Student: Which surface of the target does this 76-residue minibinder cover? The target is an HCP-like protein from Fungi incertae sedis.

Target sequence: MCALQSAASLPCSIARSTISDQQTDQQTDQHVQSGIHYHELGQLEKATHCFRLASKEGCPIGMFLYGISLRHGWGCKSNTSLAFQYLQTAAEHAVKDLLHGDEYELASKDELIMAIYELGVSFQQGWGVTKSKETAFYYFEIAANLGDCDAMNDLAFCYVHGHGVKKNIYKAAHYYRLAAKQGQGQIGNSWIWKEKYDMVDNPNWDK

Starting binder: QMNPLNKYLYENGGDPNTIPGKFKKAYDQLEAEAAASGDDSEDAKDELQIKLETLGDLSFKALSPEEQAEVIKAIQ

The predicted pose of the binder on its target:
């Protein structure tokens, strides 16, 4: 039996989700749990098969993980167009839950918020869709405001460079600081901590 | 001055075919363009710092995971 660690890594946002780590095992498809275990063992074909089974059973987390596997060709032939469809479906579950507005339901869907972020990445890179900086910014903004730290860093980058939005260095500092305060900041971002940017930490700083 | 990441990349930029080498070349170009502008205002200095630190962050992301781990260890 091969014990090699796979170089492939599941998205960091999954590892940061506190609610998905808590007592959601009864709501989490057993195929998702097995698939994650196989992935950690580097058995990518088994892992992706499990994610596909979870997806076929209607599990949104399974759809998300299968979509990521399809994007990167982990244990399967890469298919970015199909990957986008699976990620979109997972993200639609997250958006639907937001429209129904339950505070504890939102917390339990942190993994699906990652799907919103990954749609942004798809439009940024042109993976399964035509590139659009405006559409990428839109998804990054939603995911960041729902608490996704990768989205906070990418949204801040959009504000620095005017990608899909007018440049705004104060909004960039705001989102970079939000990610950094959660331990997910860029290691080289010393400029965001200048005193001139301290005002971005106030709740109504941009009004 | 240089943050620790940019200092590491610059000091290791001797080989122009590496990420640190490409960083050093781009870094020097950005400084030269800022100097040529003649704008010594605080806003211009802030803009240059943001550009240089963004360049460092992009260069770090282009490194392999093993190289990234070496940088993090070296600059902590």
């Amino acid at each position: 039996m091969c014990a090699l660690q796979s170089a492939a890594s599941l998205p960091c946002s999954i590892a940061r989700s506190t609610i998905s780590d808590q007592q959601t095992d009864q709501q989490t498809d057993q195929h998702v749990q097995s698939g994650i275990h196989y992935h950690e063992l580097g058995q990518l074909e088994k892992a992706t098969h499990c994610f596909r089974l979870a997806s076929k059973e209607g599990c949104p987390i399974g759809m998300f993980l299968y979509g990521i596997s399809l994007r990167h060709g982990w244990g399967c032939k890469s298919n970015t167009s199909l990957a986008f469809q699976y990620l979109q479906t997972a993200a639609e579950h997250a958006v639907k839950d937001l429209l129904h507005g339950d505070e504890y339901e939102l917390a339990s869907k942190d993994e699906l918020i990652m799907a919103i972020y990954e749609l942004g990445v798809s439009f940024q890179q042109g993976w399964g869709v035509t590139k659009s900086k405006e559409t990428a910014f839109y998804y990054f903004e939603i995911a960041a405001n729902l608490g996704d730290c990768d989205a906070m860093n990418d949204l801040a980058f959009c504000y620095v460079h005017g990608h899909g939005v007018k440049k705004n260095i104060y909004k960039a500092a705001h989102y970079y600081r939000l990610a950094a305060k959660q331990g997910q900041g860029q290691i080289g971002n010393s400029w965001i901590w200048k005193e001139k940017y301290d005002m971005v930490d106030n709740p109504n700083w941009d009004k | 001055q240089m943050n620790p990441l940019n200092k590491y990349l610059y000091e290791n930029g001797g080989d122009p075919n590496t990420i640190p080498g490409k960083f050093k070349k781009a870094y020097d170009q950005l400084e030269a363009e800022a100097a040529a502008s003649g704008d010594d205002s605080e806003d211009a200095k802030d803009e240059l710092q943001i550009k240089l630190e963004t360049l460092g962050d992009l260069s770090f992301k282009a490194l392999s995971p093993e190289e990234q781990a070496e940088v993090i260890k070296a600059i902590q």

Tutor: It covers the target's loop from Gln186 to Asn189 and the helical surface beside it, including Ser190, the hydrophobic Phe157, Ile169 and Trp191, and the positively charged Lys194 and Lys196. The binder's third helix makes most of the contacts. All structures and binding effects here come from computation, not experiment. Each candidate is built on the best design so far, the incumbent, and compared with it.

Student: What does A32E do? The binder's Ala32, in helix 2, has no stable contact with the target.

Tutor: It outperforms the starting design in silico and becomes the incumbent. Glu32 makes no stable contact either, so the interface does not explain the gain.

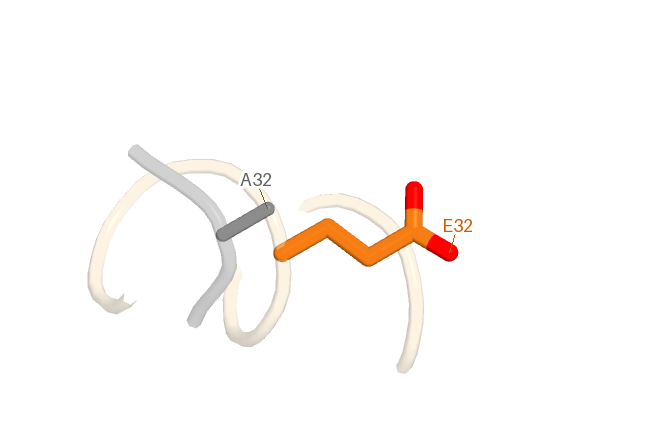
A32E, with the old side chain gray and the new one orange; target residues, blue in close-ups, are too distant to appear here. The close-ups each come from a single predicted structure, whose polar contacts are dashed; a bond that most other predictions lack is treated as absent in the text.

Student: And E53Y with T54S, in helix 3? Glu53 hydrogen-bonds to the target's Ser190 side chain and the backbone of Ser190 and Trp191, while Thr54 rests against its Phe157.

Tutor: The pair is predicted to diminish binding greatly, and no reliable bound arrangement emerges. A bulky tyrosine probably cannot reproduce glutamate's hydrogen bonds, but either mutation could contribute.

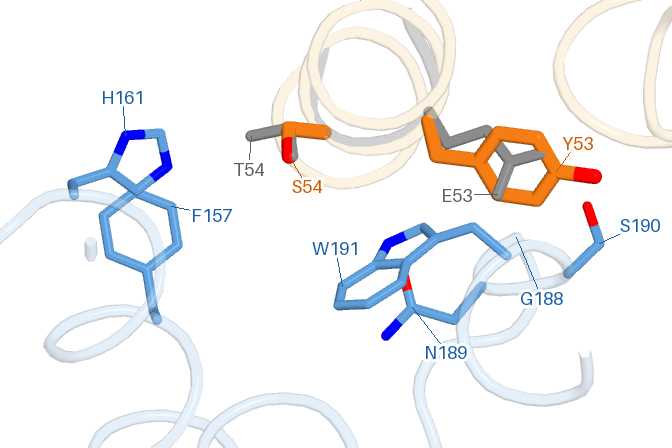
E53Y and T54S laid onto the earlier pose, near target Phe157, His161, Ser190 and Trp191.

Student: Lys61, in the same helix, hydrogen-bonds to the target's Gln186. How does K61R fare?

Tutor: It is far inferior by the score. Arg61 only grazes the target's Asp154 and Gln186. The charge is unchanged, so its broader, flatter tip may simply be unable to make that hydrogen bond.

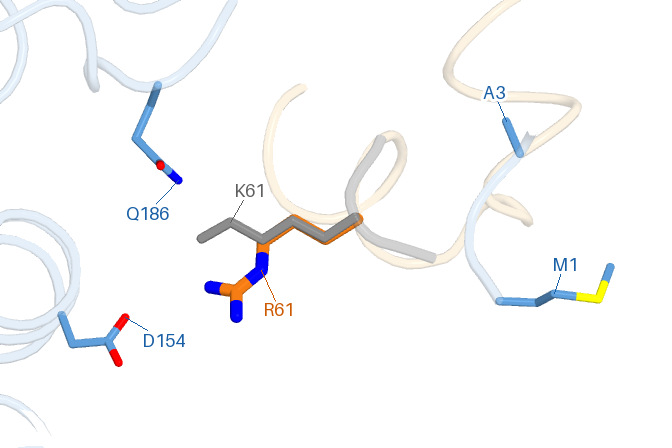
K61R near target Asp154 and Gln186.

Student: What about Q49M? Gln49, also in helix 3, lies against the target's Trp191 and hydrogen-bonds to its Lys194.

Tutor: This candidate underperforms in silico. Met49 touches target Ser190, Trp191 and Lys194, but the hydrogen bond is gone. Nonpolar contact seems a poor substitute for an amide oxygen beside that lysine.

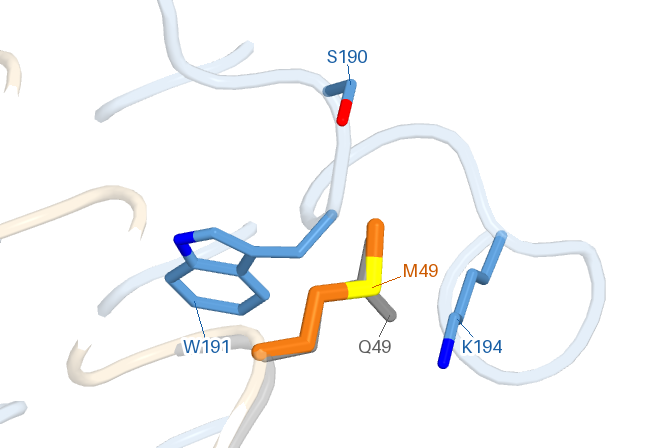
Q49M with target Ser190, Trp191 and Lys194.

Student: One helical turn earlier, Asp46 forms salt bridges with the target's Lys194 and Lys196. What happens with D46K?

Tutor: It is predicted to diminish binding sharply. The binder can no longer be placed with confidence, probably because a positive charge facing those lysines turns attraction into repulsion.

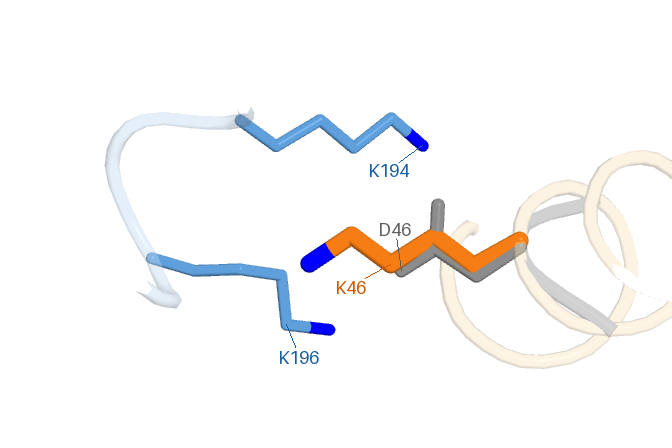
D46K superimposed on the earlier pose, beside target Lys194 and Lys196.

Student: And D57W? Asp57, in helix 3, touches the target's Gln186 and hydrogen-bonds to its Gly188 backbone.

Tutor: D57W is predicted to boost binding, and it joins A32E in the incumbent. Trp57 lies against target Gln186 and Ile187 and hydrogen-bonds to Gln186. Elsewhere, binder Thr54 gains contact with target His161, while binder Lys61 loses its bond to Gln186. The indole plausibly suits this loop because it offers both a broad nonpolar face and a hydrogen-bond donor.

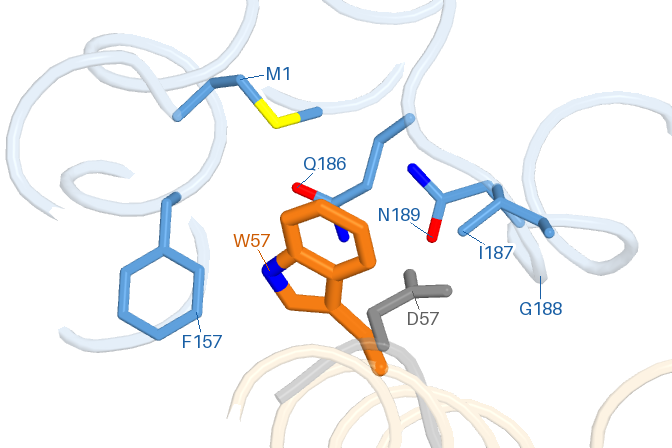
D57W among target Phe157, Gln186, Ile187 and Gly188.

Student: What does E53N do? In the incumbent, Glu53 sits against the target's Ser190 and Trp191, bonded to their backbone.

Tutor: It underperforms badly in silico, with no dependable pose. Asparagine is shorter and neutral, so it may lack both the reach and the charge for that site.

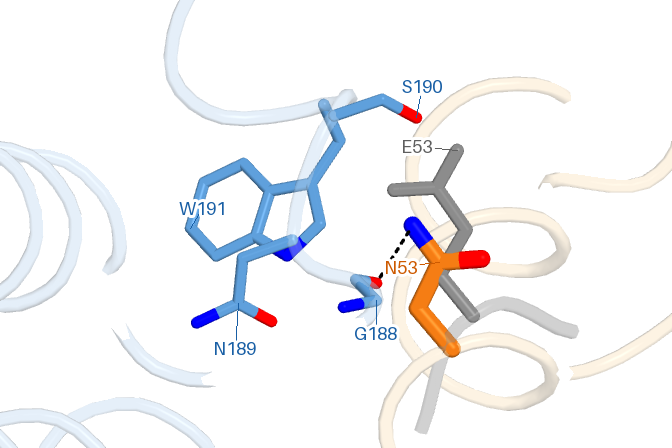
E53N beside target Gly188, Asn189, Ser190 and Trp191.

Student: And E53Q, replacing that same backbone-bonded glutamate with an amide of equal length?

Tutor: By the score, it is far inferior. Yet Gln53 keeps the backbone bonds and also bonds to the target's Ser190 side chain, so the contacts do not explain the drop. Perhaps a charged carboxylate accepts those hydrogen bonds more strongly than a neutral amide can.

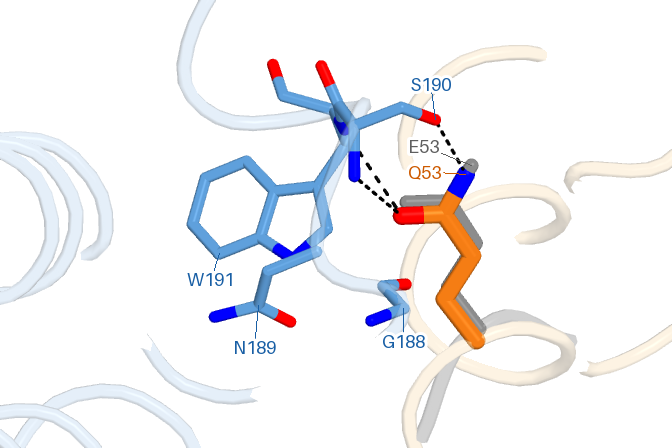
E53Q with target Gly188, Asn189, Ser190 and Trp191.

Student: Asn3, in the binder's opening loop, touches the target's Gly188 and hydrogen-bonds to its backbone. How does N3K compare?

Tutor: It is predicted to diminish binding. Lys3 rests against target Ser190 instead. Binder Gln49 gains a bond to Ser190, and binder Pro65 meets target Ser6, but these apparently do not repay the lost backbone bond.

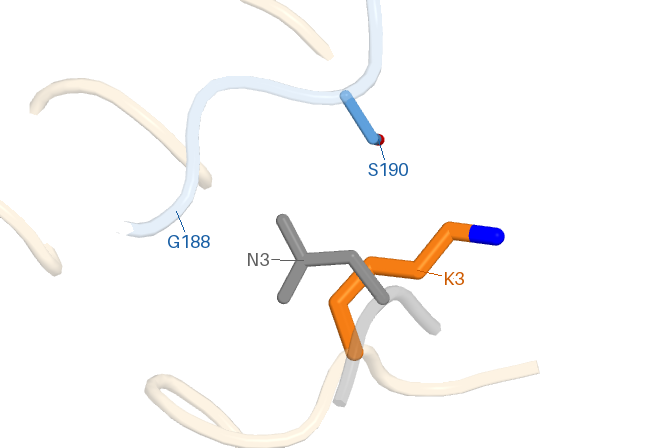
N3K near target Gly188 and Ser190.

Student: What about Q49R with I72W? Gln49 still contacts the target's Trp191 and Lys194, and Ile72, in helix 4, just brushes its Ile187.

Tutor: Together they heavily underperform the incumbent in silico, leaving the binder's placement uncertain. Arginine may be repelled by Lys194, or tryptophan may crowd the target loop; this candidate cannot separate the two.

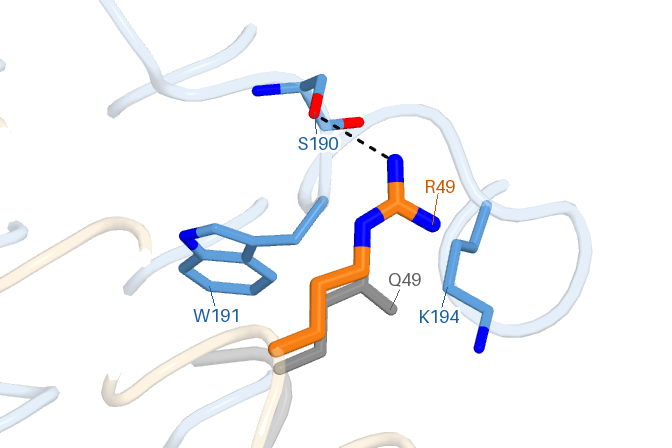
Q49R beside target Ser190, Trp191 and Lys194.

Student: And D43S? Asp43, early in helix 3, has a salt bridge to the target's Lys196.

Tutor: That one is inferior by the score. Ser43 has no lasting contact with the target, which suggests that the negative charge is useful near this lysine.

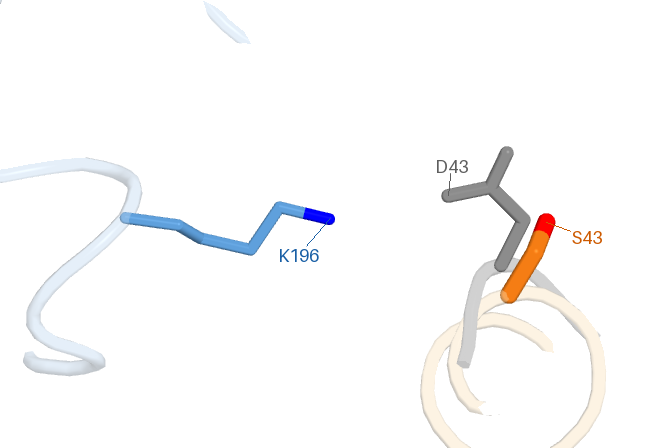
D43S with target Lys196.

Student: How about Y8F with L63M? Neither Tyr8, in helix 1, nor Leu63, in a binder loop, consistently touches the target.

Tutor: The candidate is superior by the score, so both mutations enter the incumbent. Neither new residue makes a stable target contact, although binder Gln49 gains a hydrogen bond to target Ser190. An indirect adjustment of the fold is possible, but neither mutation can be credited alone.

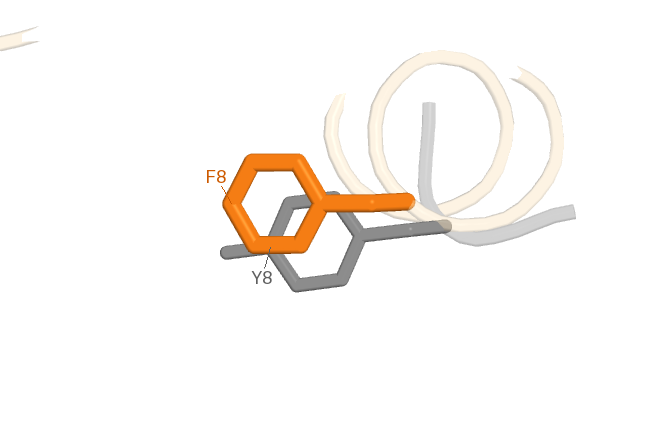
Y8F, with no target residue near enough to draw.

Student: Ile50, in helix 3, nestles against the target's Ile169 and Trp191. What does I50W do?

Tutor: It is predicted to diminish binding severely. Trp50 keeps both partners and reaches target Val160, and binder Ile75 meets target Ile187. However, binder Leu5 loses contact with target Gly188, and Gln49 loses its bond to Ser190. The large ring may shift the binder out of its fit.

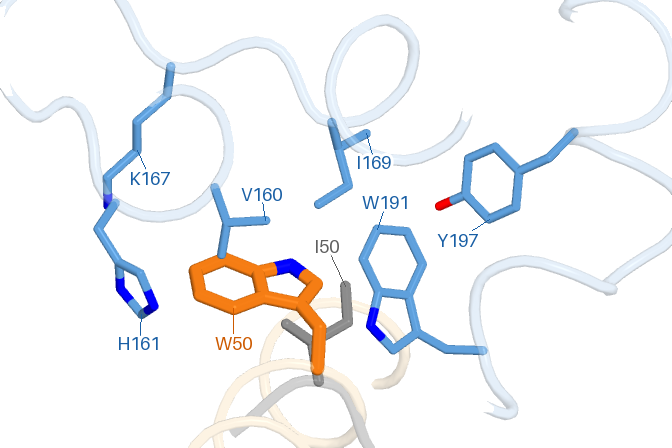
I50W among target Val160, Ile169, Trp191 and Tyr197.

Student: And E53L? Glu53 now touches the target's Gly188, alongside its hydrogen bonds to Ser190 and Trp191.

Tutor: In silico it underperforms by a wide margin, and no trustworthy complex emerges. Leucine's side chain has neither charge nor hydrogen-bond acceptors, both of which this site appears to need.

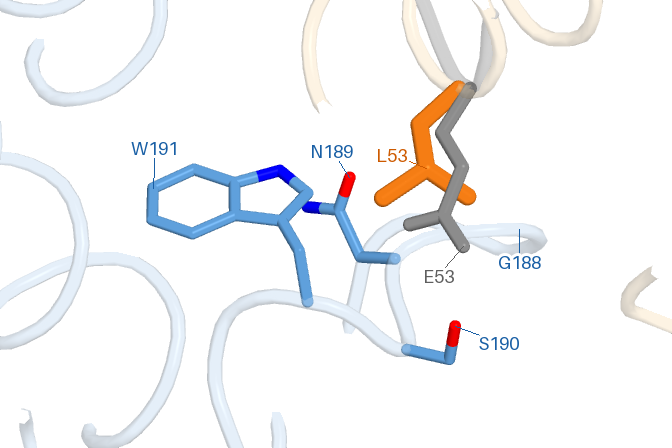
E53L laid onto the earlier pose, near target Gly188, Ser190 and Trp191.

Student: What of L5F with T54S? Leu5, in helix 1, contacts the target's Ile187 and Gly188, and Thr54 its Phe157 and His161.

Tutor: The score rates this pair far inferior. Phe5 keeps only Ile187, which binder Ile75 also reaches, while Ser54 hydrogen-bonds to His161 but leaves Phe157. Losing leucine's shape or threonine's methyl group could loosen the fit. T54S has not appeared alone, so its share is unknown.

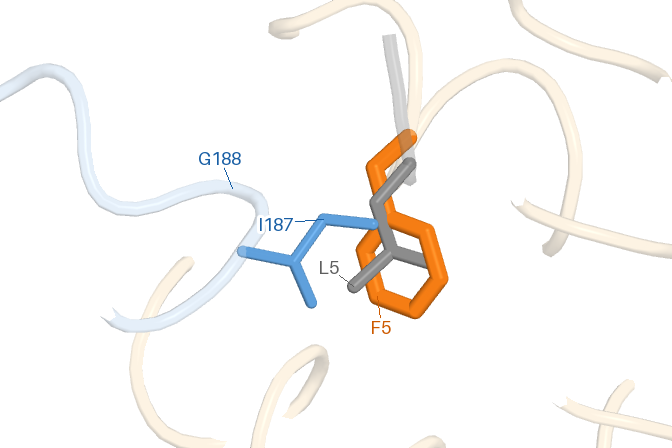
L5F beside target Ile187 and Gly188.

Student: And K25Q? Lys25, in helix 2, has no regular partner on the target.

Tutor: It performs about equally in silico, and the incumbent stays. Gln25 also lacks a partner, consistent with a position away from the interface.

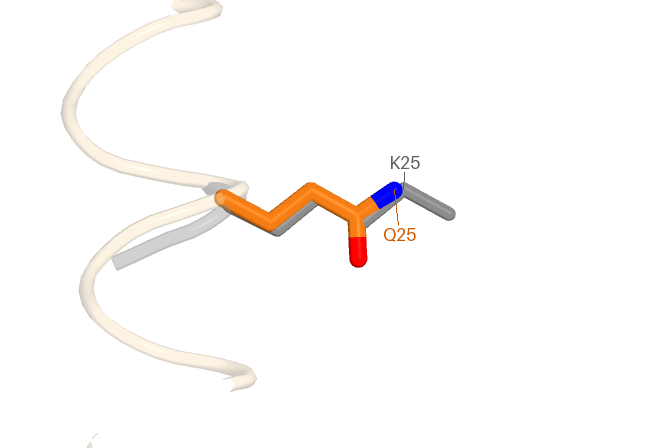
K25Q, with no target residue close enough to show.

Student: What does I50M do, given Ile50's contacts with the target's Ile169 and Trp191?

Tutor: It greatly underperforms in silico. Met50 touches the same residues, so contacts alone give no explanation. Taken with I50W, this suggests that isoleucine's compact, branched shape matters beyond its hydrophobicity.

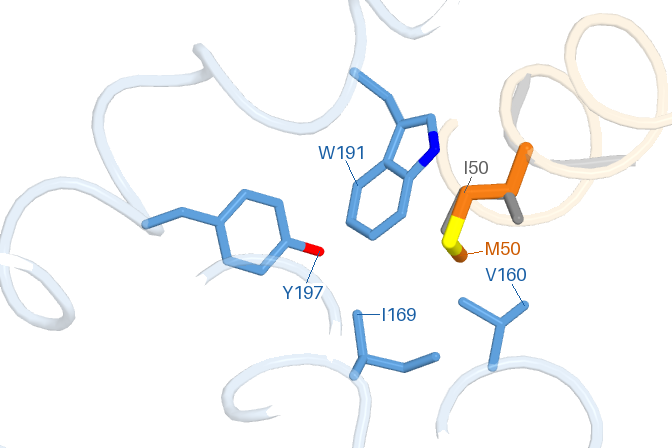
I50M with target Val160, Ile169, Trp191 and Tyr197.

Student: Which design is best overall?

Tutor: The incumbent carrying Y8F, A32E, D57W and L63M. It is far superior to the start by the score, and its interface is predicted with confidence, though real binding remains untested.

Final binder: QMNPLNKFLYENGGDPNTIPGKFKKAYDQLEEEAAASGDDSEDAKDELQIKLETLGWLSFKAMSPEEQAEVIKAIQ

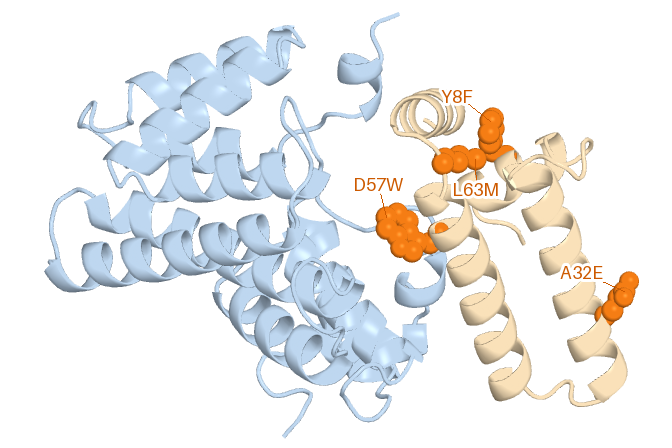
The final complex, with the target pale blue, the binder pale orange and side chains changed from the start as orange spheres.

Student: So what does this target want from a binder?

Tutor: The predictions favor an interface carried by helix 3. Glutamate belongs at position 53, against the backbone of target Ser190 and Trp191. Acidic Asp43 and Asp46 and the amide of Gln49 suit the target's patch of Lys194 and Lys196. Compact Ile50 fits target Ile169 and Trp191, and aromatic Trp57 covers target Gln186 and Ile187, while Asn3, outside the helix, holds the target's Gly188 backbone. Binder Thr54 and Leu58 meet target Phe157, and binder Leu5 and Phe60 meet target Ile187, though no candidate isolates their contributions.

The predictions argue against positive charge facing the target's lysines, trading hydrogen bonds for nonpolar contact, and bulkier or more flexible side chains at position 50. They also disfavor swaps as seemingly mild as E53Q and K61R.